Variants of a minibinder against a DUF1934 protein

The target was a DUF1934 domain-containing protein from Bacillales, possibly one domain of a longer chain. Its binding site lay mostly on beta strands and took in several loops.

Target sequence: MADSRKVLITLESVQDGSSHTHAYKGDWFRKEKSIFIRYIEPAVEGDTEAGEIRTLIRFRPEEMSVVRRGAIESEQLFVPGHRRAGSYQSQMTSLSLEAETLQLRLHAPGEDGVMKAMDTLPDQLPFTLEWEYELYVGDQMSGRFHIRLHIQEEQN

Starting minibinder, 72 residues: SEALRAAIMVNILALARFYFRGEDDEAREAGERILANYGDDLTPDVRDVVDEAVEGKLTNERARAFLRRRFL

The two are predicted to dock like this:
């Protein structure tokens, strides 16, 4: 089994020139062709869809899958330049979704410490996954999402 | 039905779009339409967010957290 490392995950949602962040504790680990990131979003009191959500991300240079379990049950596949089918279920709804991926990038620090786009999987922390997609519900484009996921070693 | 649930989701995404663009009147009107057309079909957590938007009480942090939990 590949060794996992404890990480701090900062999820940045970028919209309209501003961003909002939220932090989670999780793990990252690498296999031959993929890196994996997993984390748990804790339950939020007083909300019927507020239960715990467990997220597993598998990243490869050519595609990324996001699987979520718990209060949200979903599977999404992000392939740059392509529209791919996924699923979404919650207590409120069950639907087929599609994501048209506009970009999928990995960034890591270069020698000068400046984050740079990378063509290969990282061996070291920190790194950032960045993806942008248009969400389709049925055949209707229903939203555009731009996510940066910053992964850094958890300090104990 | 799936068609009804899809319509609700499309409308909630449209409401969020108005809200994030700072188009408060359009967001309120979108929320009012959601209540008028789908109010009895909303789950309590969705209903609360829509009500907050209509009342001018929805914060950016809460709106973004709501969408972030559902769509990544």
């Amino acid at each position: 089994m590949a060794d996992s490392r404890k990480v701090l995950i900062t999820l940045e949602s970028v919209q309209d020139g501003s961003s909002h962040t939220h932090a989670y504790k999780g793990d990252w680990f690498r296999k031959e062709k993929s890196i994996f990131i997993r984390y748990i979003e804790p339950a939020v009191e007083g909300d019927t869809e507020a239960g715990e959500i467990r997220t597993l991300i598998r990243f490869r240079p050519e595609e990324m899958s996001v699987v979520r379990r718990g209060a949200i049950e979903s599977e999404q596949l992000f392939v740059p330049g392509h529209r791919r089918a996924g699923s979404y279920q919650s207590q409120m709804t069950s639907l087929s979704l599609e994501a048209e991926t506009l970009q999928l990038r990995l960034h890591a620090p270069g020698e000068d410490g400046v984050m740079k786009a990378m063509d290969t999987l990282p061996d070291q922390l920190p790194f950032t996954l960045e993806w942008e997609y248009e969400l389709y519900v049925g055949d209707q484009m229903s939203g555009r999402f731009h996510i940066r996921l910053h992964i850094q070693e958890e300090q104990n | 039905s799936e068609a009804l649930r899809a319509a609700i989701m499309v409308n909630i995404l449209a409401l969020a779009r108005f809200y994030f663009r700072g188009e408060d009147d359009e967001a309120r009107e979108a929320g009012e339409r959601i209540l008028a057309n789908y109010g009895d079909d909303l789950t309590p957590d969705v209903r609360d967010v829509v009500d907050e938007a209509v009342e001018g009480k929805l914060t950016n942090e809460r709106a973004r957290a709501f969408l972030r939990r559902r769509f990544l």

All structures and binding effects described here were predicted by computation, and none was measured. The binder met the target mainly through helix 1, helix 4 and its C-terminal tail, with further contacts around the start of helix 3. Each mutant was built on the current lead, initially the starting design, and compared with it.

Mutant 1 was L13F+R64Y. Binder L13, in helix 1, had rested against target S142, while R64, in helix 4, had hydrogen-bonded to target S18 and H20 and lain against that histidine. The pair was computed to be unfavorable. The mutant could not be placed reliably on the target, so there were no contacts to show which change was responsible.

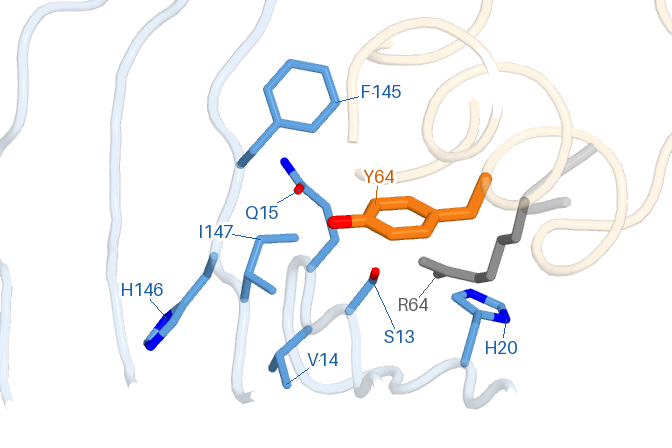
R64Y, with the old side chain in gray, the new one in orange, and target residues including S13, Q15, H20 and F145 in blue. Here and below, any dashes link polar atoms that lie close in one sampled model; the text counts only contacts that most of the models share.

Mutant 2 was V46L+R69Q. Binder V46, in helix 3, had no lasting target contact. R69, in helix 4, had touched target V44 and I53, hydrogen-bonded to the backbone of target E49 and G51, and bonded through its own backbone to target R68. Predicted affinity decreased sharply. No dependable pose emerged. Losing the arginine's network seemed the likelier cause, although V46L was not tested separately.

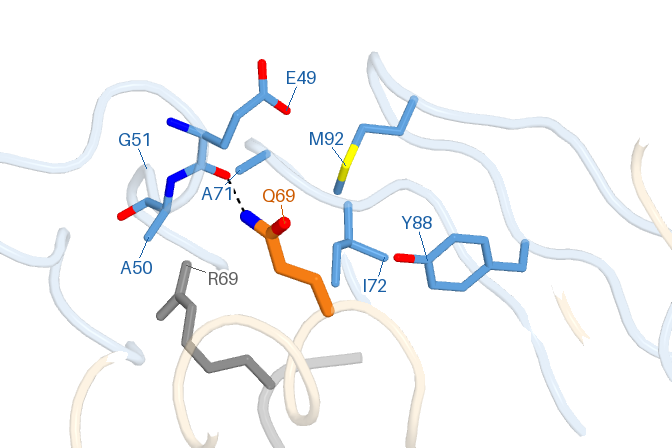
R69Q near target E49, A50, G51 and I72.

Mutant 3 carried R64W alone, replacing the arginine that bonded to target S18 and H20. The predicted effect was positive, and this became the current lead. The tryptophan lay across target S13, V14, S18, S19 and H20 and kept a hydrogen bond to S18. Its broad ring probably suited this strand surface by covering it while still offering a hydrogen-bond donor. Elsewhere, binder R21 gained a salt bridge to target D16.

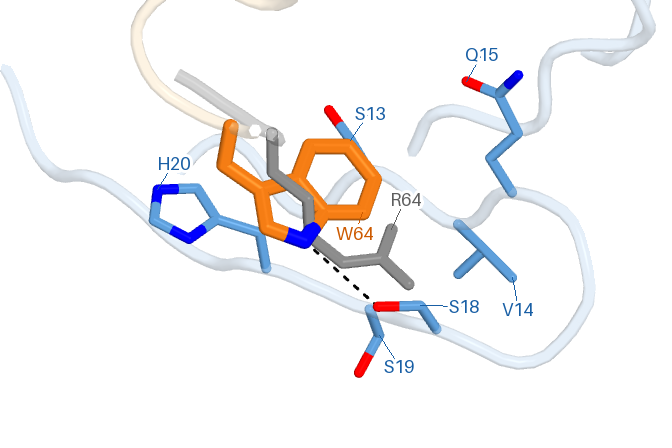
R64W with target S13, V14, Q15, S18, S19 and H20.

Mutant 4, R69I, replaced the arginine that touched target V44, A50 and I53 and bonded to target G51 and R68. Predicted affinity decreased. The isoleucine only grazed target I72. A short, branched hydrocarbon presumably could neither reach the loop nor donate a hydrogen bond to its backbone.

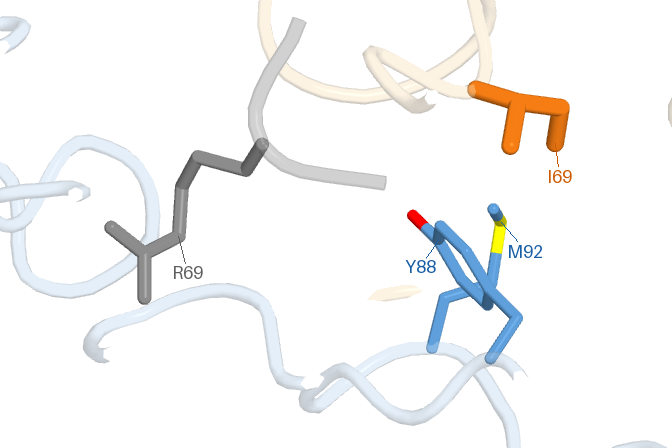
R69I near target Y88 and M92, with the old binder overlaid on the new pose.

Mutant 5 was R21M+V46E. Binder R21, in helix 1, had formed the salt bridge to target D16, and V46 still had no regular partner. The pair was computed to be strongly favorable, and both changes entered the current lead. M21 touched D16 without the charge pairing, and E46 just brushed target T93. Binder R17 now bridged to D16, while binder E2 and N60 gained hydrogen bonds to target S96 and S18, respectively. These indirect gains may have mattered, since the changed residues' own contacts explained little.

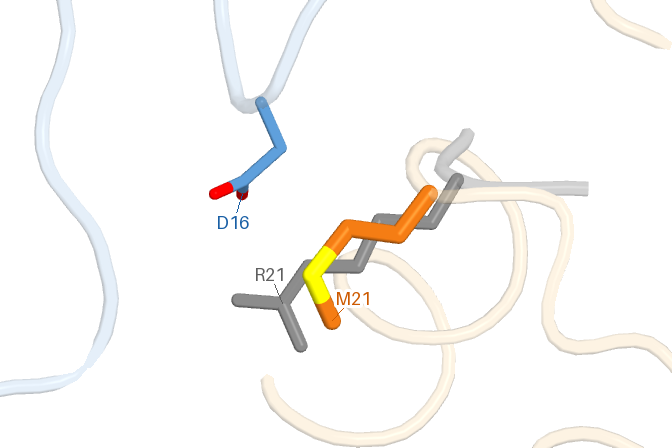
R21M beside target D16.

Mutant 6, L13Q, changed the helix 1 leucine lying against target S142. The predicted effect was strongly negative. Glutamine still touched S142, but binder M21 lost target D16 and binder N60 lost its bond to target S18. With target L135, V137 and F145 nearby, a polar amide may have been costly to bury.

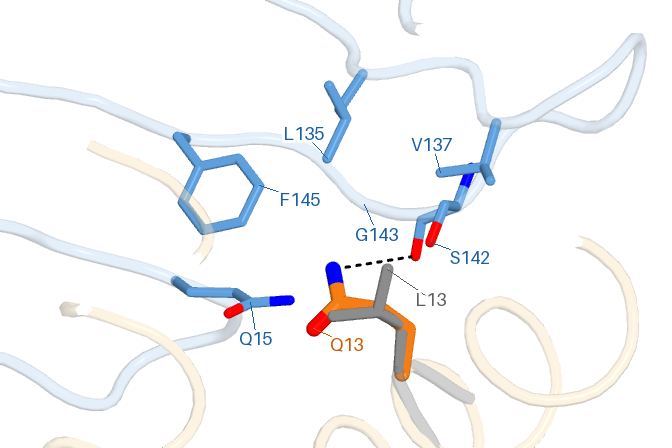
L13Q among target L135, V137, S142 and F145.

Mutant 7 was E61L+R69S, both in helix 4. E61 had only skimmed target H20, whereas R69 had bonded to the backbone of target E49 and G51 and touched A50 and I53. Predicted affinity decreased greatly. Neither new residue kept a target contact, and the binder shifted, losing helix 1 contacts with target Q15, D16 and S142. This fitted an anchoring role for R69, though E61L may have contributed.

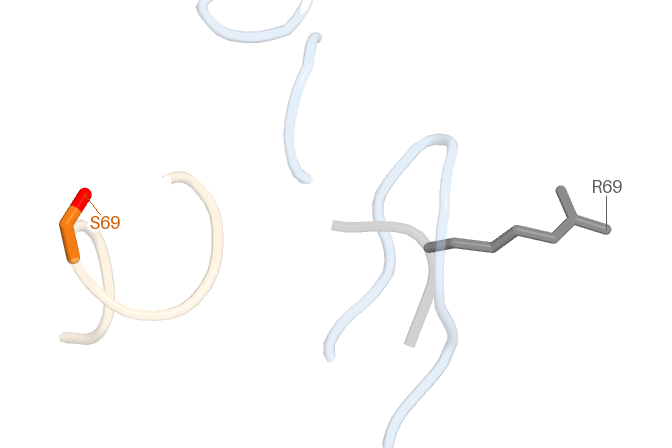
R69S, with the old binder overlaid on the new pose and no target residue near enough to draw.

Mutant 8, F20N, replaced a helix 1 ring that had rested on target Q15 and S18. It was computed to be highly unfavorable. Asparagine hydrogen-bonded to S18 and the Q15 backbone, while binder W64 lost contact with target S19. The new bonds, which would compete with water, apparently did not repay the loss of the ring's packing.

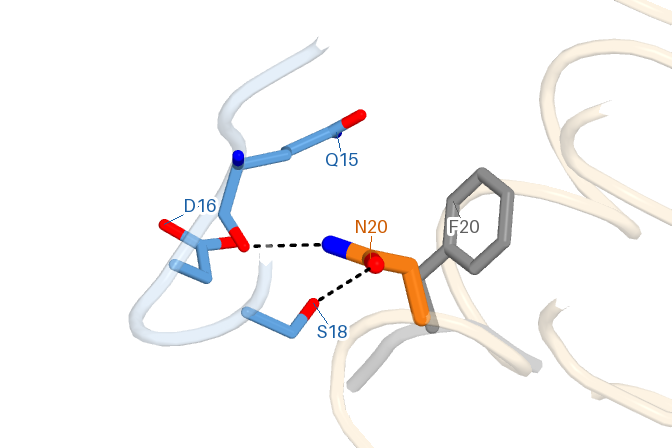
F20N with target Q15, D16 and S18.

Mutant 9 was V10L+R69Y. Binder V10, in helix 1, had sat against target V137 and Q140, and R69 had held the target loop from E49 to G51. Predicted affinity decreased steeply. The model gave no trustworthy placement. Tyrosine probably could not reproduce arginine's backbone bonds, but crowding by the larger leucine could not be excluded.

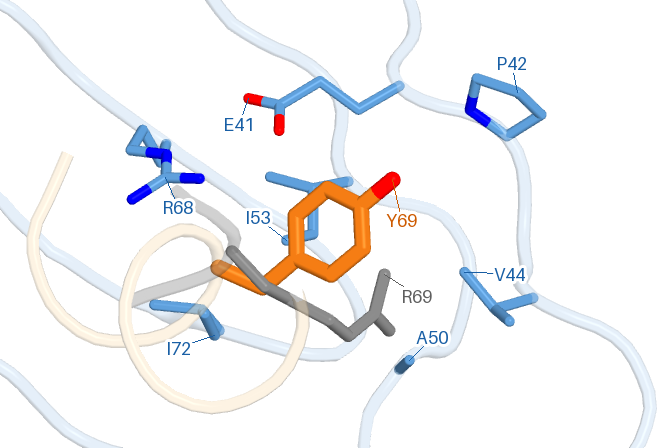
R69Y near target E41, V44, A50, I53 and R68.

Mutant 10 was W64I+F71S. W64 had covered target S13 to Q15 and S18 to H20. F71, in the binder's tail, had touched target L97 and L135 and bonded through its backbone to target Y133. The predicted effect was large and negative. I64 reached only H20, while S71 touched target F145 and made a backbone bond to target R68. Both changes removed aromatic surface, so either could have been costly.

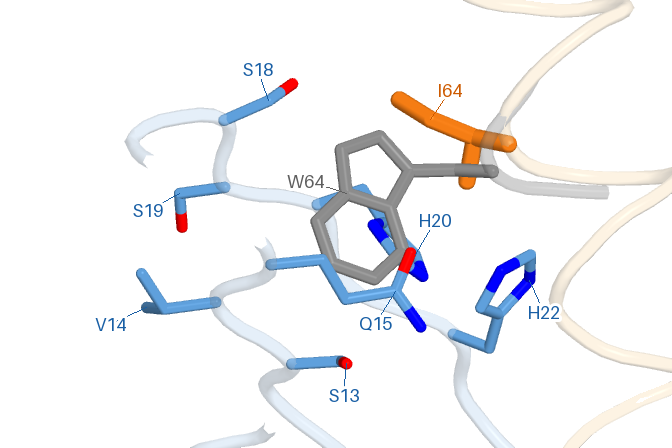
W64I with target S13 to Q15, S18 to H20, and H22.

Mutant 11, D45S, changed a helix 3 aspartate that touched target D47 and sat near the like charges of both D47 and E49. Predicted affinity was essentially unchanged, and the current lead was kept. Serine hydrogen-bonded to target E49. The repulsion it removed may have been weak, as is common where water screens charges.

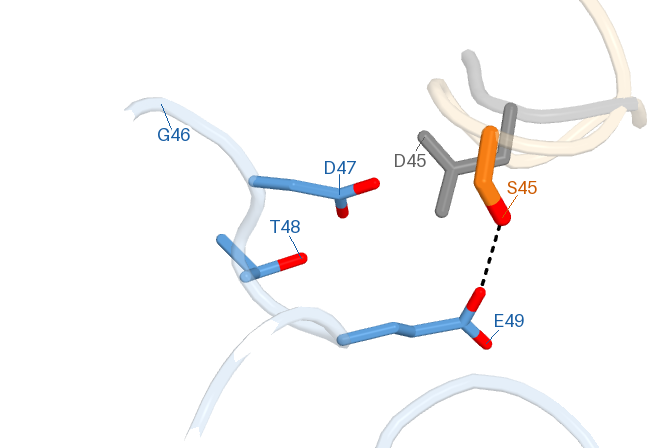
D45S beside target G46, D47, T48 and E49.

Mutant 12 was A6L+R17H, both in helix 1. A6 had lightly touched target L95 and V137, and R17 had formed a salt bridge with target D16. The pair was computed to be very unfavorable. L6 settled against V137, and H17 kept a hydrogen bond to D16. With methionine at binder position 21, D16 was left without a salt bridge, a plausible cost that could not be separated from the added bulk at position 6.

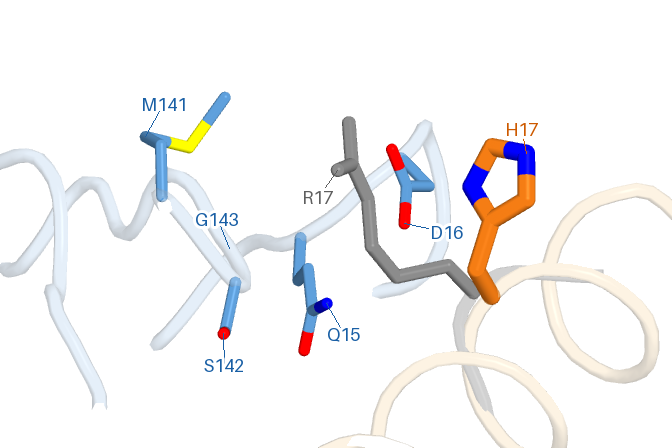
R17H near target Q15, D16 and S142.

Mutant 13 carried F71S alone, removing the ring that lay on target L97 and L135. Predicted affinity decreased by a wide margin. Serine again touched target F145 and bonded through its backbone to target R68, and distant bonds to target D16 and S18 were lost. This change was thus damaging even with W64 present, probably because the hydrophobic patch needed a large nonpolar partner.

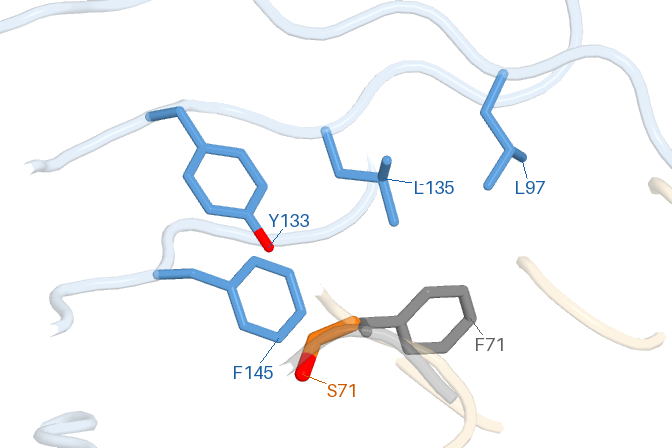
F71S among target L97, Y133, L135 and F145.

Mutant 14, D45L, returned to the aspartate near target D47 and E49. The predicted effect was negative. Leucine lay against D47 and made no hydrogen bond. Since serine had removed the same charge at no cost, the likelier problem was a bulky hydrophobic group beside an acidic loop.

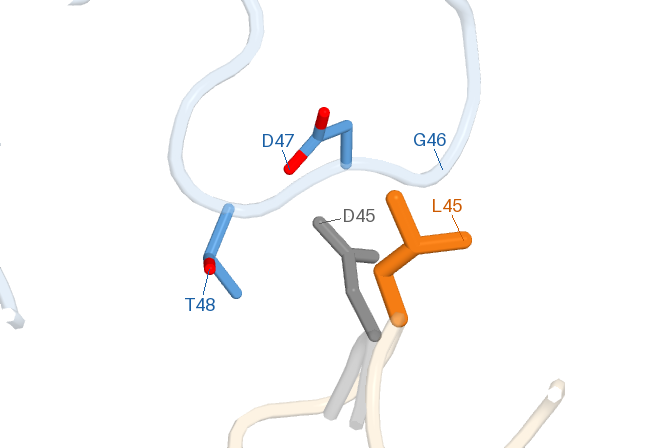
D45L beside target G46, D47 and T48.

Mutant 15, F20Y, added a hydroxyl to the ring that touched target Q15 and S18. It was computed to be strongly unfavorable. Tyrosine touched target Q15 and H20, while binder W64 lost target V14 and Q15, and binder N60 lost its bond to S18. The hydroxyl may have disturbed the way these binder residues shared one stretch of the target.

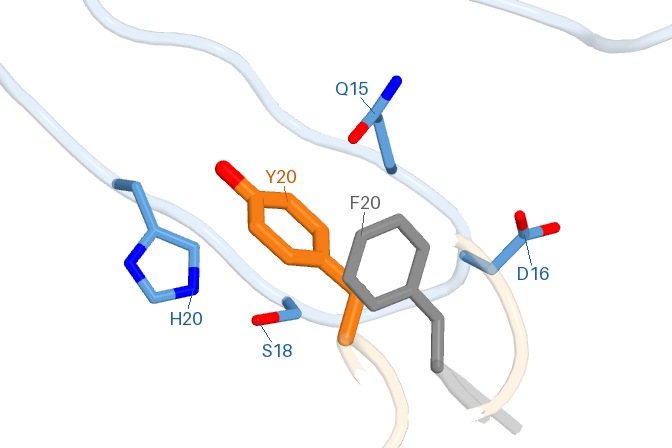
F20Y with target Q15, D16, S18 and H20.

Mutant 16 was E61Q+R70E, both in helix 4. E61 had grazed target H20, and R70 had leaned on target Y88 and made a backbone bond to target R68. Predicted affinity decreased sharply. Q61 had no lasting contact, while E70 stayed on Y88 and hydrogen-bonded to it. A new negative charge near target D47 and E49 was a plausible cause, although neither change was tested alone.

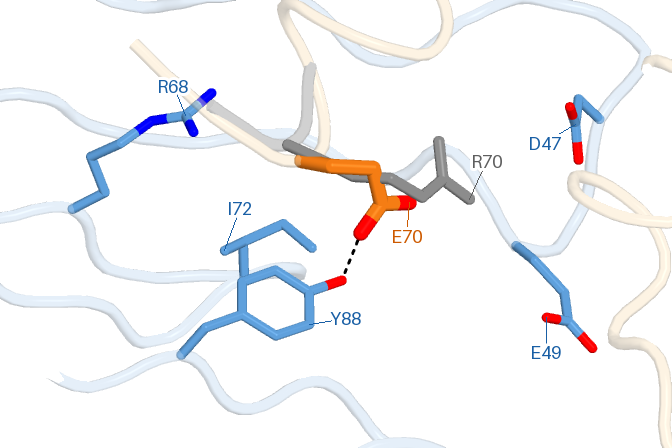
R70E near target D47, E49, R68 and Y88.

Mutant 17 was R5D+M21R, both in helix 1. R5 had touched target T93, and M21 had touched target D16. Predicted affinity increased, and the mutant became the current lead. D5 kept the T93 contact and added a hydrogen bond to the backbone of target S94, while R21 regained its salt bridge to D16. Binder E2 and F71 also gained contact with target L95. Either change could have supplied the benefit.

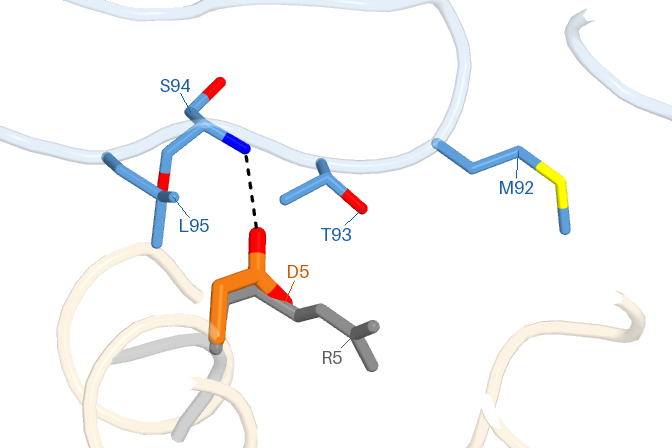
R5D with target M92, T93, S94 and L95.

Mutant 17 was the best design overall, with a confidently modelled interface and a predicted affinity far above that of the start. Because position 21 had returned to arginine, its net changes were R5D+V46E+R64W.

Final sequence: SEALDAAIMVNILALARFYFRGEDDEAREAGERILANYGDDLTPDERDVVDEAVEGKLTNERAWAFLRRRFL

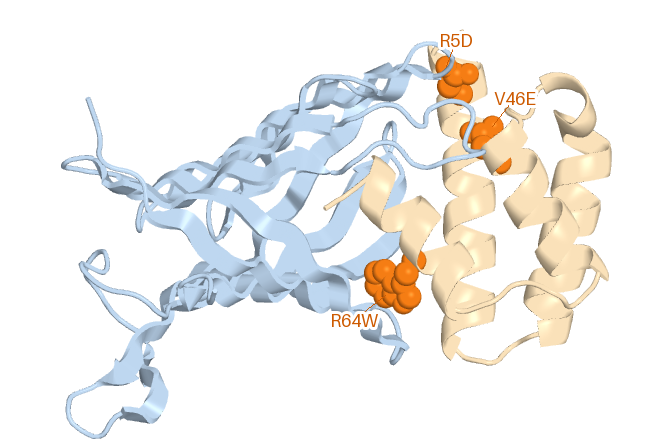
The final complex, with the target in pale blue, the binder in pale orange, and side chains that differ from the start as orange spheres.

Taken together, the predictions favored a binder that covered the target's strands with large hydrophobic side chains and held its loops with arginines. On the strands, they favored tryptophan at binder position 64 across target S13 to Q15 and S18 to H20, phenylalanine at 20 on target Q15 and S18, leucine at 13 against target S142, and phenylalanine at 71 on target L95, L97 and L135. At the loops, they favored arginine at 69 for the backbone of target E49 and G51, as every mutant lacking it fared worse. Support for an arginine facing target D16 from position 17 or 21, arginine at 70, aspartate at 5 and glutamate at 46 was less direct, coming only from paired changes.

The predictions disfavored polar replacements at binder positions 13, 20 and 71, even when these made new hydrogen bonds or added only a hydroxyl. Beside the target's acidic loop, they accepted aspartate or serine at position 45, but argued against leucine there and, less certainly, against a negative charge at position 70.